Mutating a minibinder against HyCI

Our target is the hydrogenase 3 maturation endopeptidase HyCI from Planctomycetota.

Target sequence: MGADLQLLESLARWRGSNAVILGIGSTLKGDDAAGLLVCEYLSGKVPARVIDAGTVPENYIGPIRDASPEVLFIVDAVDFGGYPGQIRVFAPEQIHRLAFSTHALSLHLSLDLIRRERKLEAYVIGIQAARTKLGDGVSSPVRKAVETLVDTLTGLLQPNQRQ

Starting binder sequence: SENEEIIKFLTFIIKFLKKIITIFEKIIEILFKLIKKYFPKDSEEYKRMFSFLEFLDKLSEGLQKLLVILLKIRSEIIEKQ

Here is the predicted structure of the unmutated complex.
């Protein structure tokens, strides 16, 4: 079973859903750009709202609320001990284990107030970073992971797939 | 109540800290783009500025960790009400 199929199975319940995709990261620190690259390549390919949040995702809590999504996908480069470019989906209850992804965790904690008022499921789609020092370029495994995730989300989030 | 005052104080500090972190990250972005554009990587100007930007990046990372701690504390206090 390939990584693409496992990723698709992880997200299958959200096929055709009203989703927001939010990318986090910095183009200055190598693989930390992964979430932003996903947003760049997804733009125009899906009806879902795609937000390039840079390093300040908390500024987009308003736009997230206004979109009233069924699901929020937060795309971020992380270090969860996987192989470079490995993609892993973290359920809401697992997100605290992303201490080394402070922007994603800080956004998740900030969203708790919205969750008290309405149902919102927020997942982190983590891409395992290989290099993130200031001035690094994006590594080949992470570039491939970005392409894989874009293809998966493009197929998953087309309109009217739910009937 | 005393918990309501603490929550208000933490919210203020959290907002302030977010602004500081945003400023640091904008400074790093702008200056790094400028030195890459105008200075060769082997120049003394580039090397000095890059070292300073690395220092700012480490400070920003430390402030982001502090932000997460404050958010966790506030969440715990809210949950106990």
């Amino acid at each position: 079973m390939g990584a693409d199929l496992q990723l698709l199975e992880s997200l299958a319940r959200w096929r055709g859903s009203n989703a927001v995709i939010l990318g986090i990261g910095s183009t200055l620190k190598g693989d930390d750009a992964a979430g932003l690259l996903v947003c760049e390549y997804l733009s125009g390919k899906v009806p879902a709202r795609v937000i390039d949040a840079g390093t300040v995702p908390e500024n987009y809590i308003g736009p997230i609320r206004d979109a009233s999504p069924e699901v929020l996908f937060i795309v971020d480069a992380v270090d969860f001990g996987g192989y470079p470019g490995q993609i892993r989906v973290f359920a809401p209850e697992q997100i605290h284990r992303l201490a080394f992804s402070t922007h994603a965790l800080s956004l998740h904690l900030s969203l708790d107030l919205i969750r008290r008022e309405r149902k919102l499921e927020a997942y982190v789609i983590g891409i395992q970073a290989a290099r993130t020092k200031l001035g690094d370029g994006v590594s080949s495994p992470v570039r491939k992971a970005v392409e894989t995730l874009v293809d998966t989300l493009t197929g998953l989030l087309q309109p009217n797939q739910r009937q | 109540s005393e918990n309501e005052e603490i929550i208000k104080f933490l919210t203020f500090i959290i907002k302030f800290l977010k602004k500081i972190i945003t400023i640091f990250e904008k400074i790093i972005e702008i200056l790094f783009k400028l030195i890459k554009k105008y200075f060769p990587k082997d120049s003394e100007e580039y090397k000095r500025m890059f070292s300073f930007l690395e220092f700012l990046d480490k400070l920003s990372e430390g402030l982001q960790k502090l932000l997460v701690i404050l958010l966790k504390i506030r969440s715990e206090i809210i949950e106990k009400q």

Nothing here is measured: every structure and every effect on binding comes from a computational prediction.

Round 1. We begin with two mutations in the binder, Phe32Arg and Ser75Tyr. Phe32, on helix 1, rests against target Leu134 and Gly135, while Ser75, on helix 2, grazes target Leu109 and Asp112. Under this pair, predicted affinity moves downward. The model cannot place the binder with confidence, so we have no new contacts to read. A charge may be unwelcome beside a leucine, but either mutation could be responsible. The starting sequence remains our working design.

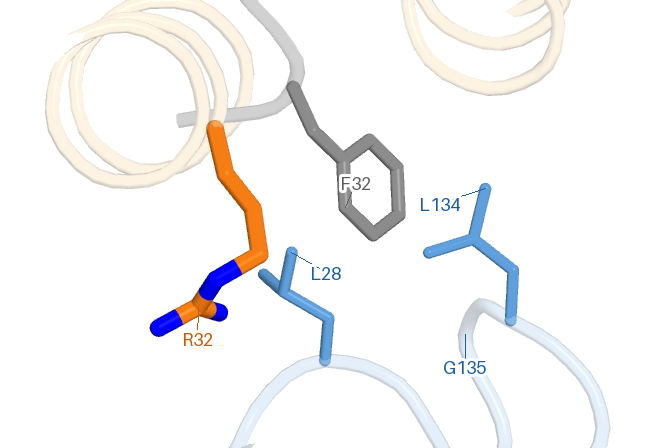
Binder mutation Phe32Arg, with the old side chain in gray, the new one in orange, and target Leu28, Leu134 and Gly135 in blue. These views use one predicted model apiece and draw its polar contacts as dashes; the text follows the consensus of the predictions, so the two can differ.

Round 2. Next comes Leu67Lys on helix 2, where the leucine only brushes target Glu58 and Ser106. Predicted affinity following this mutation turns out higher. The lysine lies against Glu58 and forms a salt bridge with it, so the likely gain comes from giving that acid a positive partner. Elsewhere, binder Lys18 picks up target Val56 and Asn59, and binder Gln64 moves its hydrogen bond from target His103 to the backbone of target Thr55. Lys67 joins the working design.

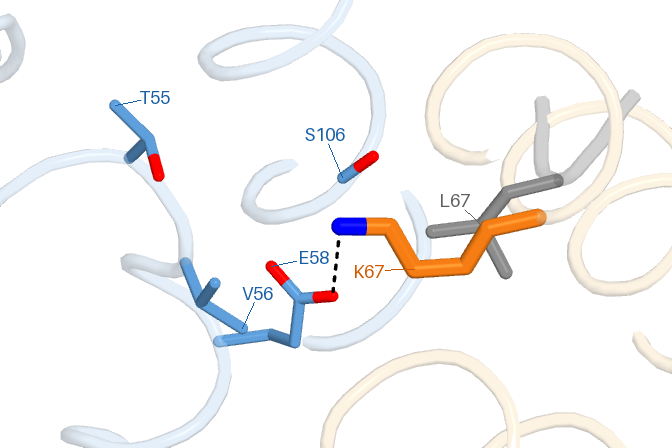
Leu67Lys with target Thr55, Val56, Glu58 and Ser106.

Round 3. Phe32Ala removes the ring that sits on target Leu134 and Gly135. Our model estimates that this diminishes binding. The alanine touches target Leu28, and binder Phe50 and Glu54 settle against Gly135 and Leu134, respectively. Meanwhile, binder Glu25 loses its hydrogen bond to target Thr55, and binder Glu29 leaves Leu28. A methyl group is probably too small to cover this nonpolar patch, and we keep Phe32.

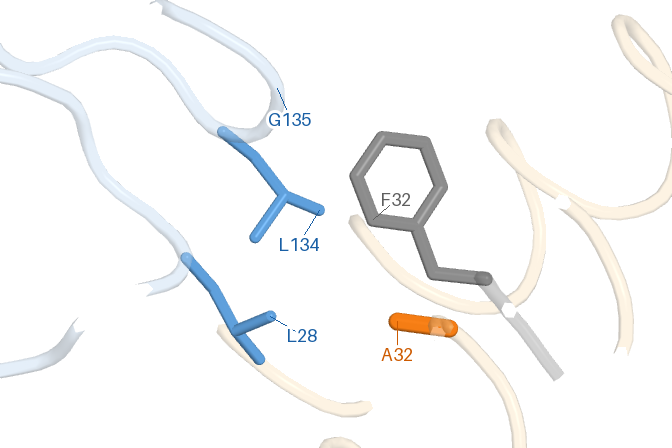
Phe32Ala with target Leu28, Leu134 and Gly135.

Round 4. Now Phe32Gln comes with Gln64Glu. Phe32 covers target Leu134 and Gly135; Gln64, on helix 2, leans on target His103 and hydrogen bonds to the backbone of target Thr55. Under these mutations, computed affinity moves sharply downward. Gln32 hardly reaches the target. Glu64 trades the backbone bond for one to His103 and also touches target Thr102, while binder Lys67 stops packing against target Glu58. Losing both a nonpolar ring and an amide that can donate hydrogen bonds may explain the drop, though we cannot divide the blame. Neither mutation stays.

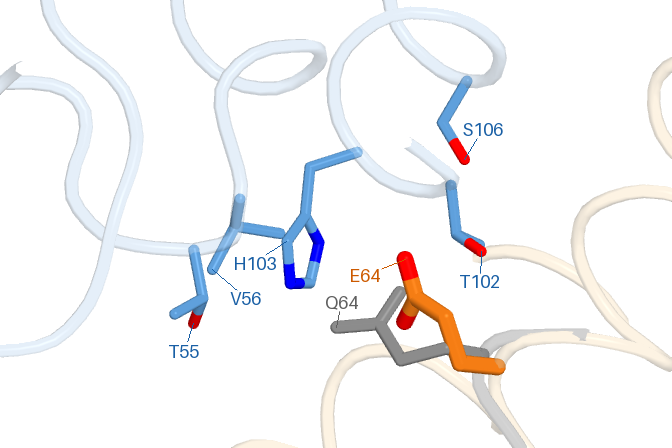
Gln64Glu with target Thr55, Val56, Thr102, His103 and Ser106.

Round 5. Ile69Lys changes a helix 2 residue that has no lasting contact with the target. Expected affinity turns out essentially unchanged. The lysine finds no partner either, presumably because this position lies outside the binding face. The working design keeps Ile69.

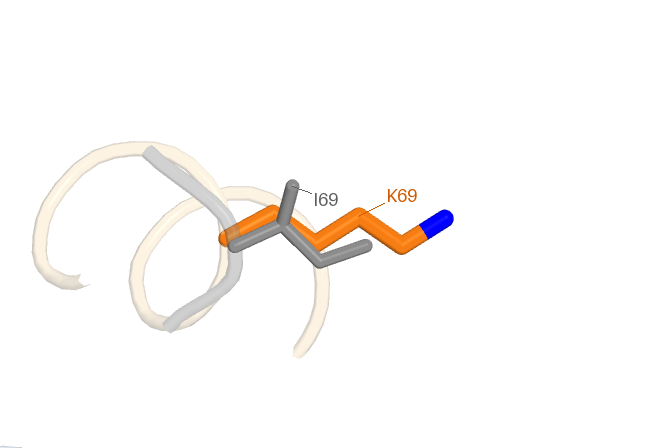
Ile69Lys, with no target residue near enough to draw.

Round 6. Here we have Lys18Val and Ile78Tyr. Lys18, on helix 1, lies against target Val56 and Glu58 and hydrogen bonds to target Asn59; Ile78, late in helix 2, skims target Arg116. Our model estimates that binding hardly changes. Val18 retains the packing without the hydrogen bond, and Tyr78 rests on target Leu113 and Arg116. A small loss and a small gain may cancel, or both may matter little. The pair is not carried forward.

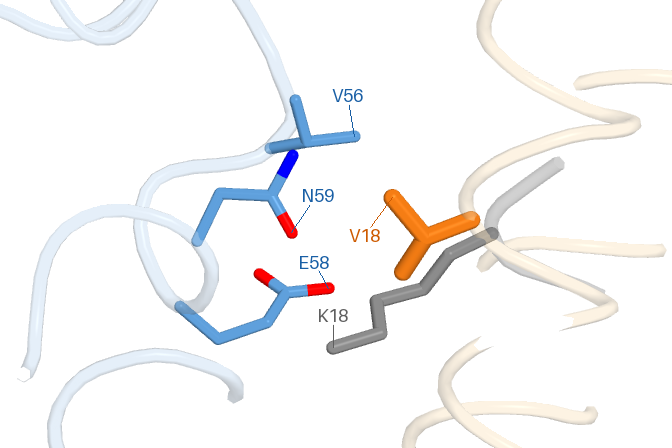
Lys18Val with target Val56, Glu58 and Asn59.

Round 7. Glu25Pro is paired with Leu53Tyr. Glu25, on helix 1, touches and hydrogen bonds to target Thr55, while Leu53, on helix 2, just reaches target Leu134. Under this pair, predicted affinity falls steeply. No reliable bound arrangement emerges, so contacts cannot tell us why. Proline inside a helix is a natural suspect, since it lacks the backbone hydrogen that helical bonding needs, but the bulkier tyrosine may contribute. We discard both.

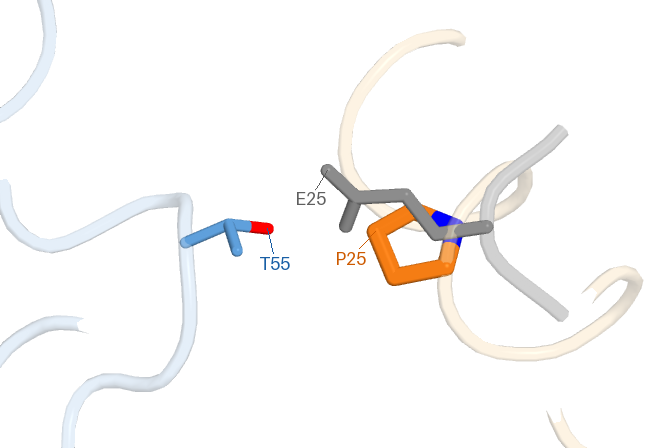
Glu25Pro with target Thr55.

Round 8. Ile28Trp replaces a helix 1 residue that sits against target Leu134. Modelled affinity following this single mutation turns out much lower. The tryptophan touches both Leu28 and Leu134 of the target, but binder Phe32 comes off Leu134, and binder Asp57 no longer packs against target Lys29. The large ring probably crowds a closely fitted spot, so reaching more of the target need not help. Ile28 stays.

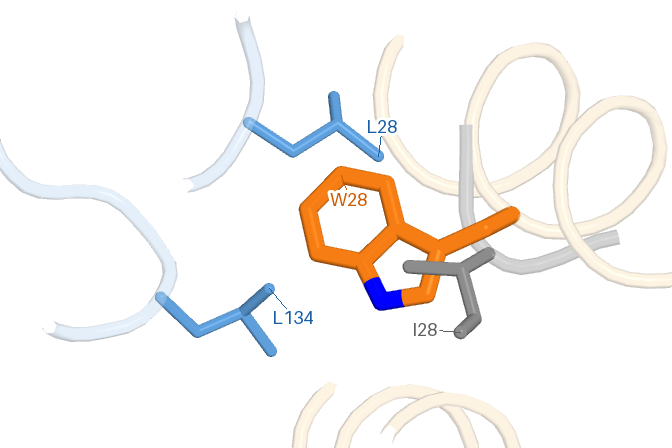
Ile28Trp with target Leu28 and Leu134.

Round 9. Glu54Ala trims a helix 2 side chain that makes only glancing contact with target Leu134. Our model estimates that binding stays about level. The alanine is just as marginal, which suggests that the acid contributes little here. The working design is unchanged.

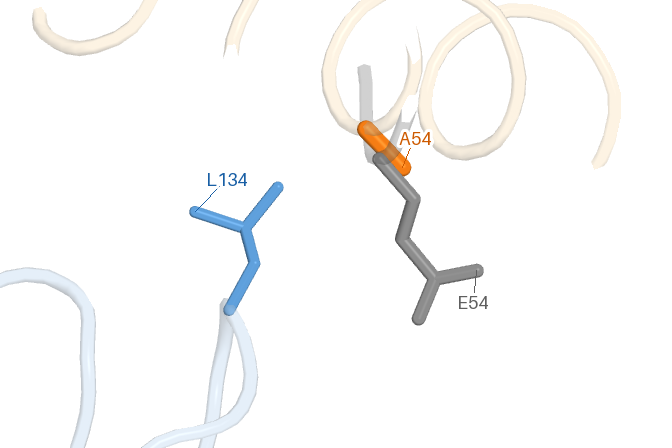
Glu54Ala with target Leu134.

Round 10. Ile78Glu puts an acid where the isoleucine skims target Arg116. Under this mutation, computed affinity scarcely moves. Glu78 makes no persistent contact, despite the opposite charge nearby. Near the end of the helix, it may simply remain in water. We keep Ile78.

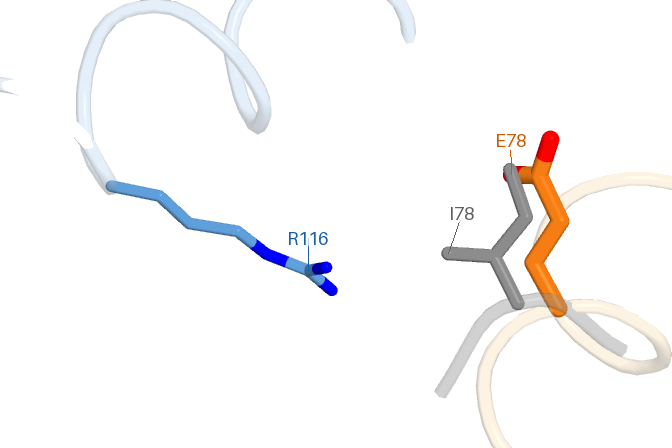
Ile78Glu with target Arg116.

Round 11. Glu25Asp and Phe32Gln both fall on helix 1, where Glu25 touches and hydrogen bonds to target Thr55, and Phe32 covers target Leu134 and Gly135. Predicted affinity turns out lower. The shorter Asp25 holds the hydrogen bond but loses the packing, and Gln32 again only grazes its patch. This fits a preference for a nonpolar ring at binder position 32, although the aspartate may share the cost. Neither is kept.

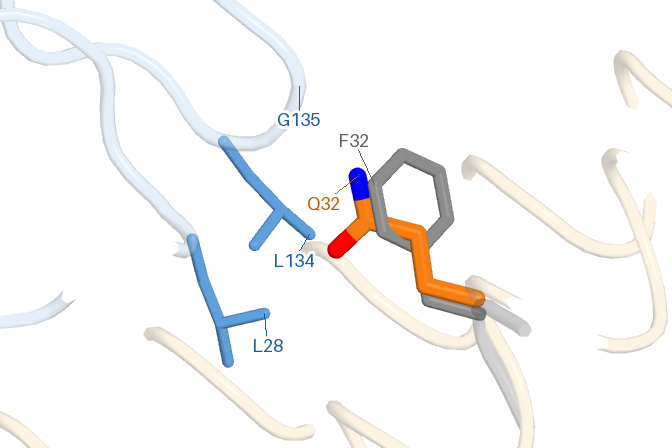
Phe32Gln with target Leu28, Leu134 and Gly135.

Round 12. Glu61Trp and Lys65Tyr bring aromatic rings to helix 2. Glu61 forms a salt bridge with target Lys29, and Lys65 lightly touches target Thr102. Our model estimates that the pair weakens binding. Trp61 rests on Thr102 with the salt bridge gone, Tyr65 remains peripheral, and binder Lys72 loses target Leu109. Plausibly the new packing does not repay the lost charge pairing, but neither mutation is tested alone. We set both aside.

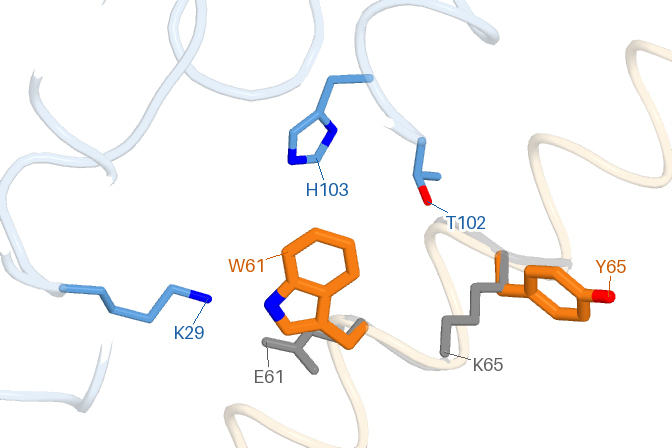
Glu61Trp and Lys65Tyr with target Lys29, Thr102 and His103.

Round 13. Glu25Ser arrives with Leu71Tyr. Glu25 engages target Thr55, and Leu71, on helix 2, sits on target Ser106 and Leu109. Under these mutations, expected affinity holds roughly steady. Ser25 lets go of the target, while Tyr71 keeps the leucine's partners and adds packing and a hydrogen bond to target Glu58. Binder Lys67 loses its packing on that acid, and binder Gln64 regains a hydrogen bond to target His103. Gains and losses may balance, and the working design stays as it is.

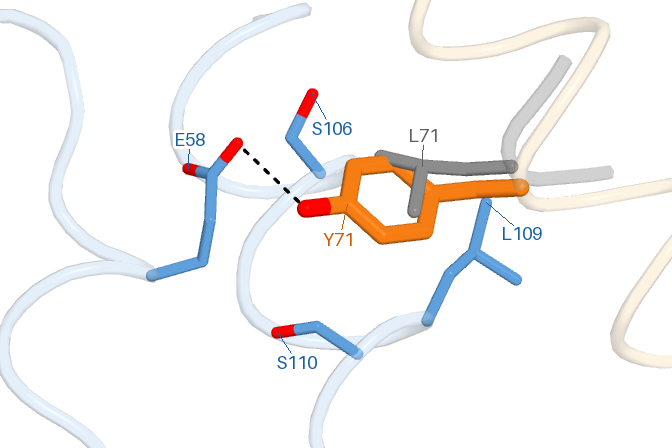
Leu71Tyr with target Glu58, Ser106, Leu109 and Ser110.

Round 14. Lys18Val appears again, now with Phe50Trp. Lys18 contacts target Val56, Glu58 and Asn59, and Phe50, on helix 2, rests on target Leu134. Predicted affinity following the pair turns out higher. Trp50 spans target Leu134 and Gly135, while Val18 keeps only Glu58. Binder Thr22 now hydrogen bonds to Asn59, and binder Glu4 forms a salt bridge with target Arg116. Binder Phe32 shifts from Leu134 to target Leu28, which binder Glu29 leaves, and binder Asp57 loses its packing on target Lys29. The broader ring may cover the loop better, but neither mutation is tried alone, so the credit belongs to the pair. Both enter the working design.

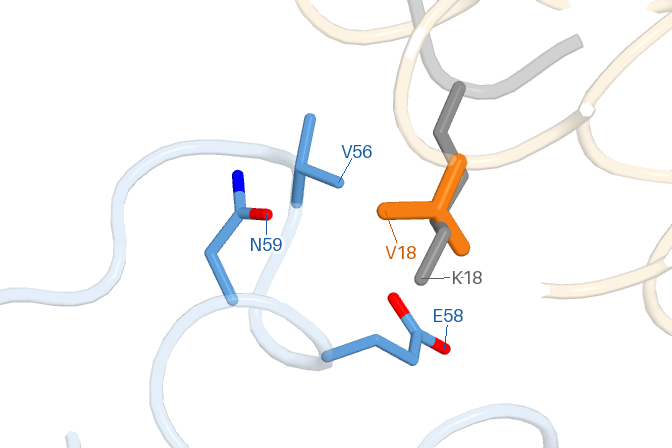
Lys18Val with target Val56, Glu58 and Asn59.

Round 15. Glu79Asp shortens an acid near the end of helix 2 that has no stable contact with the target. Our model estimates that binding is about the same. The aspartate makes no lasting contact either, which probably explains the indifference. We retain Glu79.

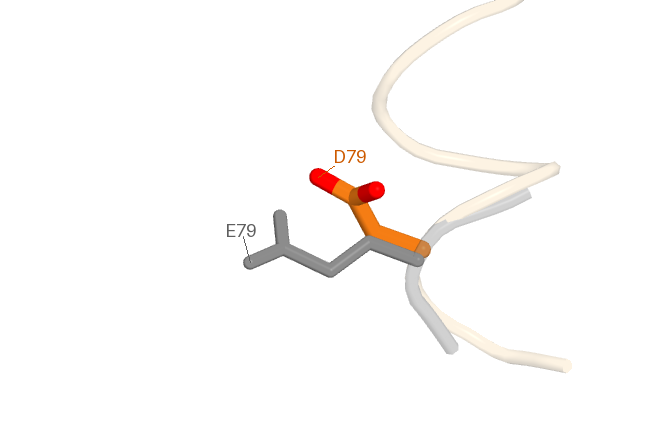
Glu79Asp, with no target residue close enough to show.

The best design overall is the one from round 14. It carries Lys18Val, Phe50Trp and Leu67Lys, and is predicted to bind far better than the starting binder.

Final binder sequence: SENEEIIKFLTFIIKFLVKIITIFEKIIEILFKLIKKYFPKDSEEYKRMWSFLEFLDKLSEGLQKLKVILLKIRSEIIEKQ

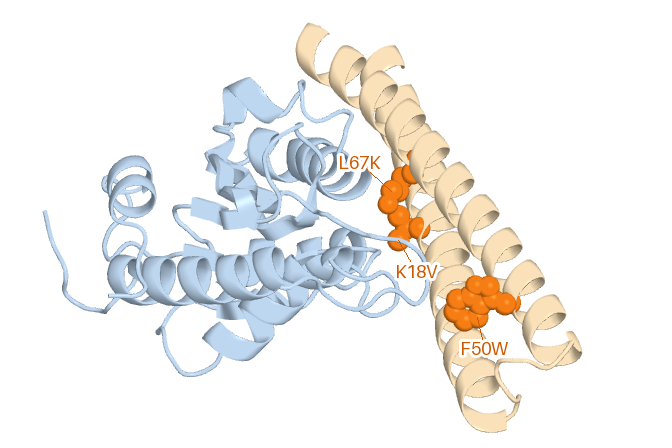
The final complex, with the target in pale blue, the binder in pale orange, and the mutated side chains Val18, Trp50 and Lys67 as orange spheres.

So what does this target want? The predictions favor well-fitted nonpolar cover over its loop residues Leu28, Leu134 and Gly135. On the binder, that means phenylalanine at position 32, isoleucine rather than tryptophan at 28, and a large aromatic at 50, where tryptophan is favored together with Val18.

They also favor matched polar partners. The clearest case is a positive side chain at binder position 67, facing target Glu58. In the final model, binder Asp57 pairs with target Lys29 and binder Glu4 with target Arg116, while binder Glu25 and Gln64 hydrogen bond to target Thr55. Nonpolar binder Val68 and Leu71 lie along the target helix from Leu105 to Ser110. Apart from position 67, none of these is tested on its own.

The predictions argue against shrinking binder position 32 or overfilling 28. Less firmly, because the mutations come in pairs, they disfavor polar residues at 32, proline at 25, an acid at 64, and aromatics at 61 and 65. The mutations tried at binder positions 54, 69, 78 and 79 bring little predicted change either way.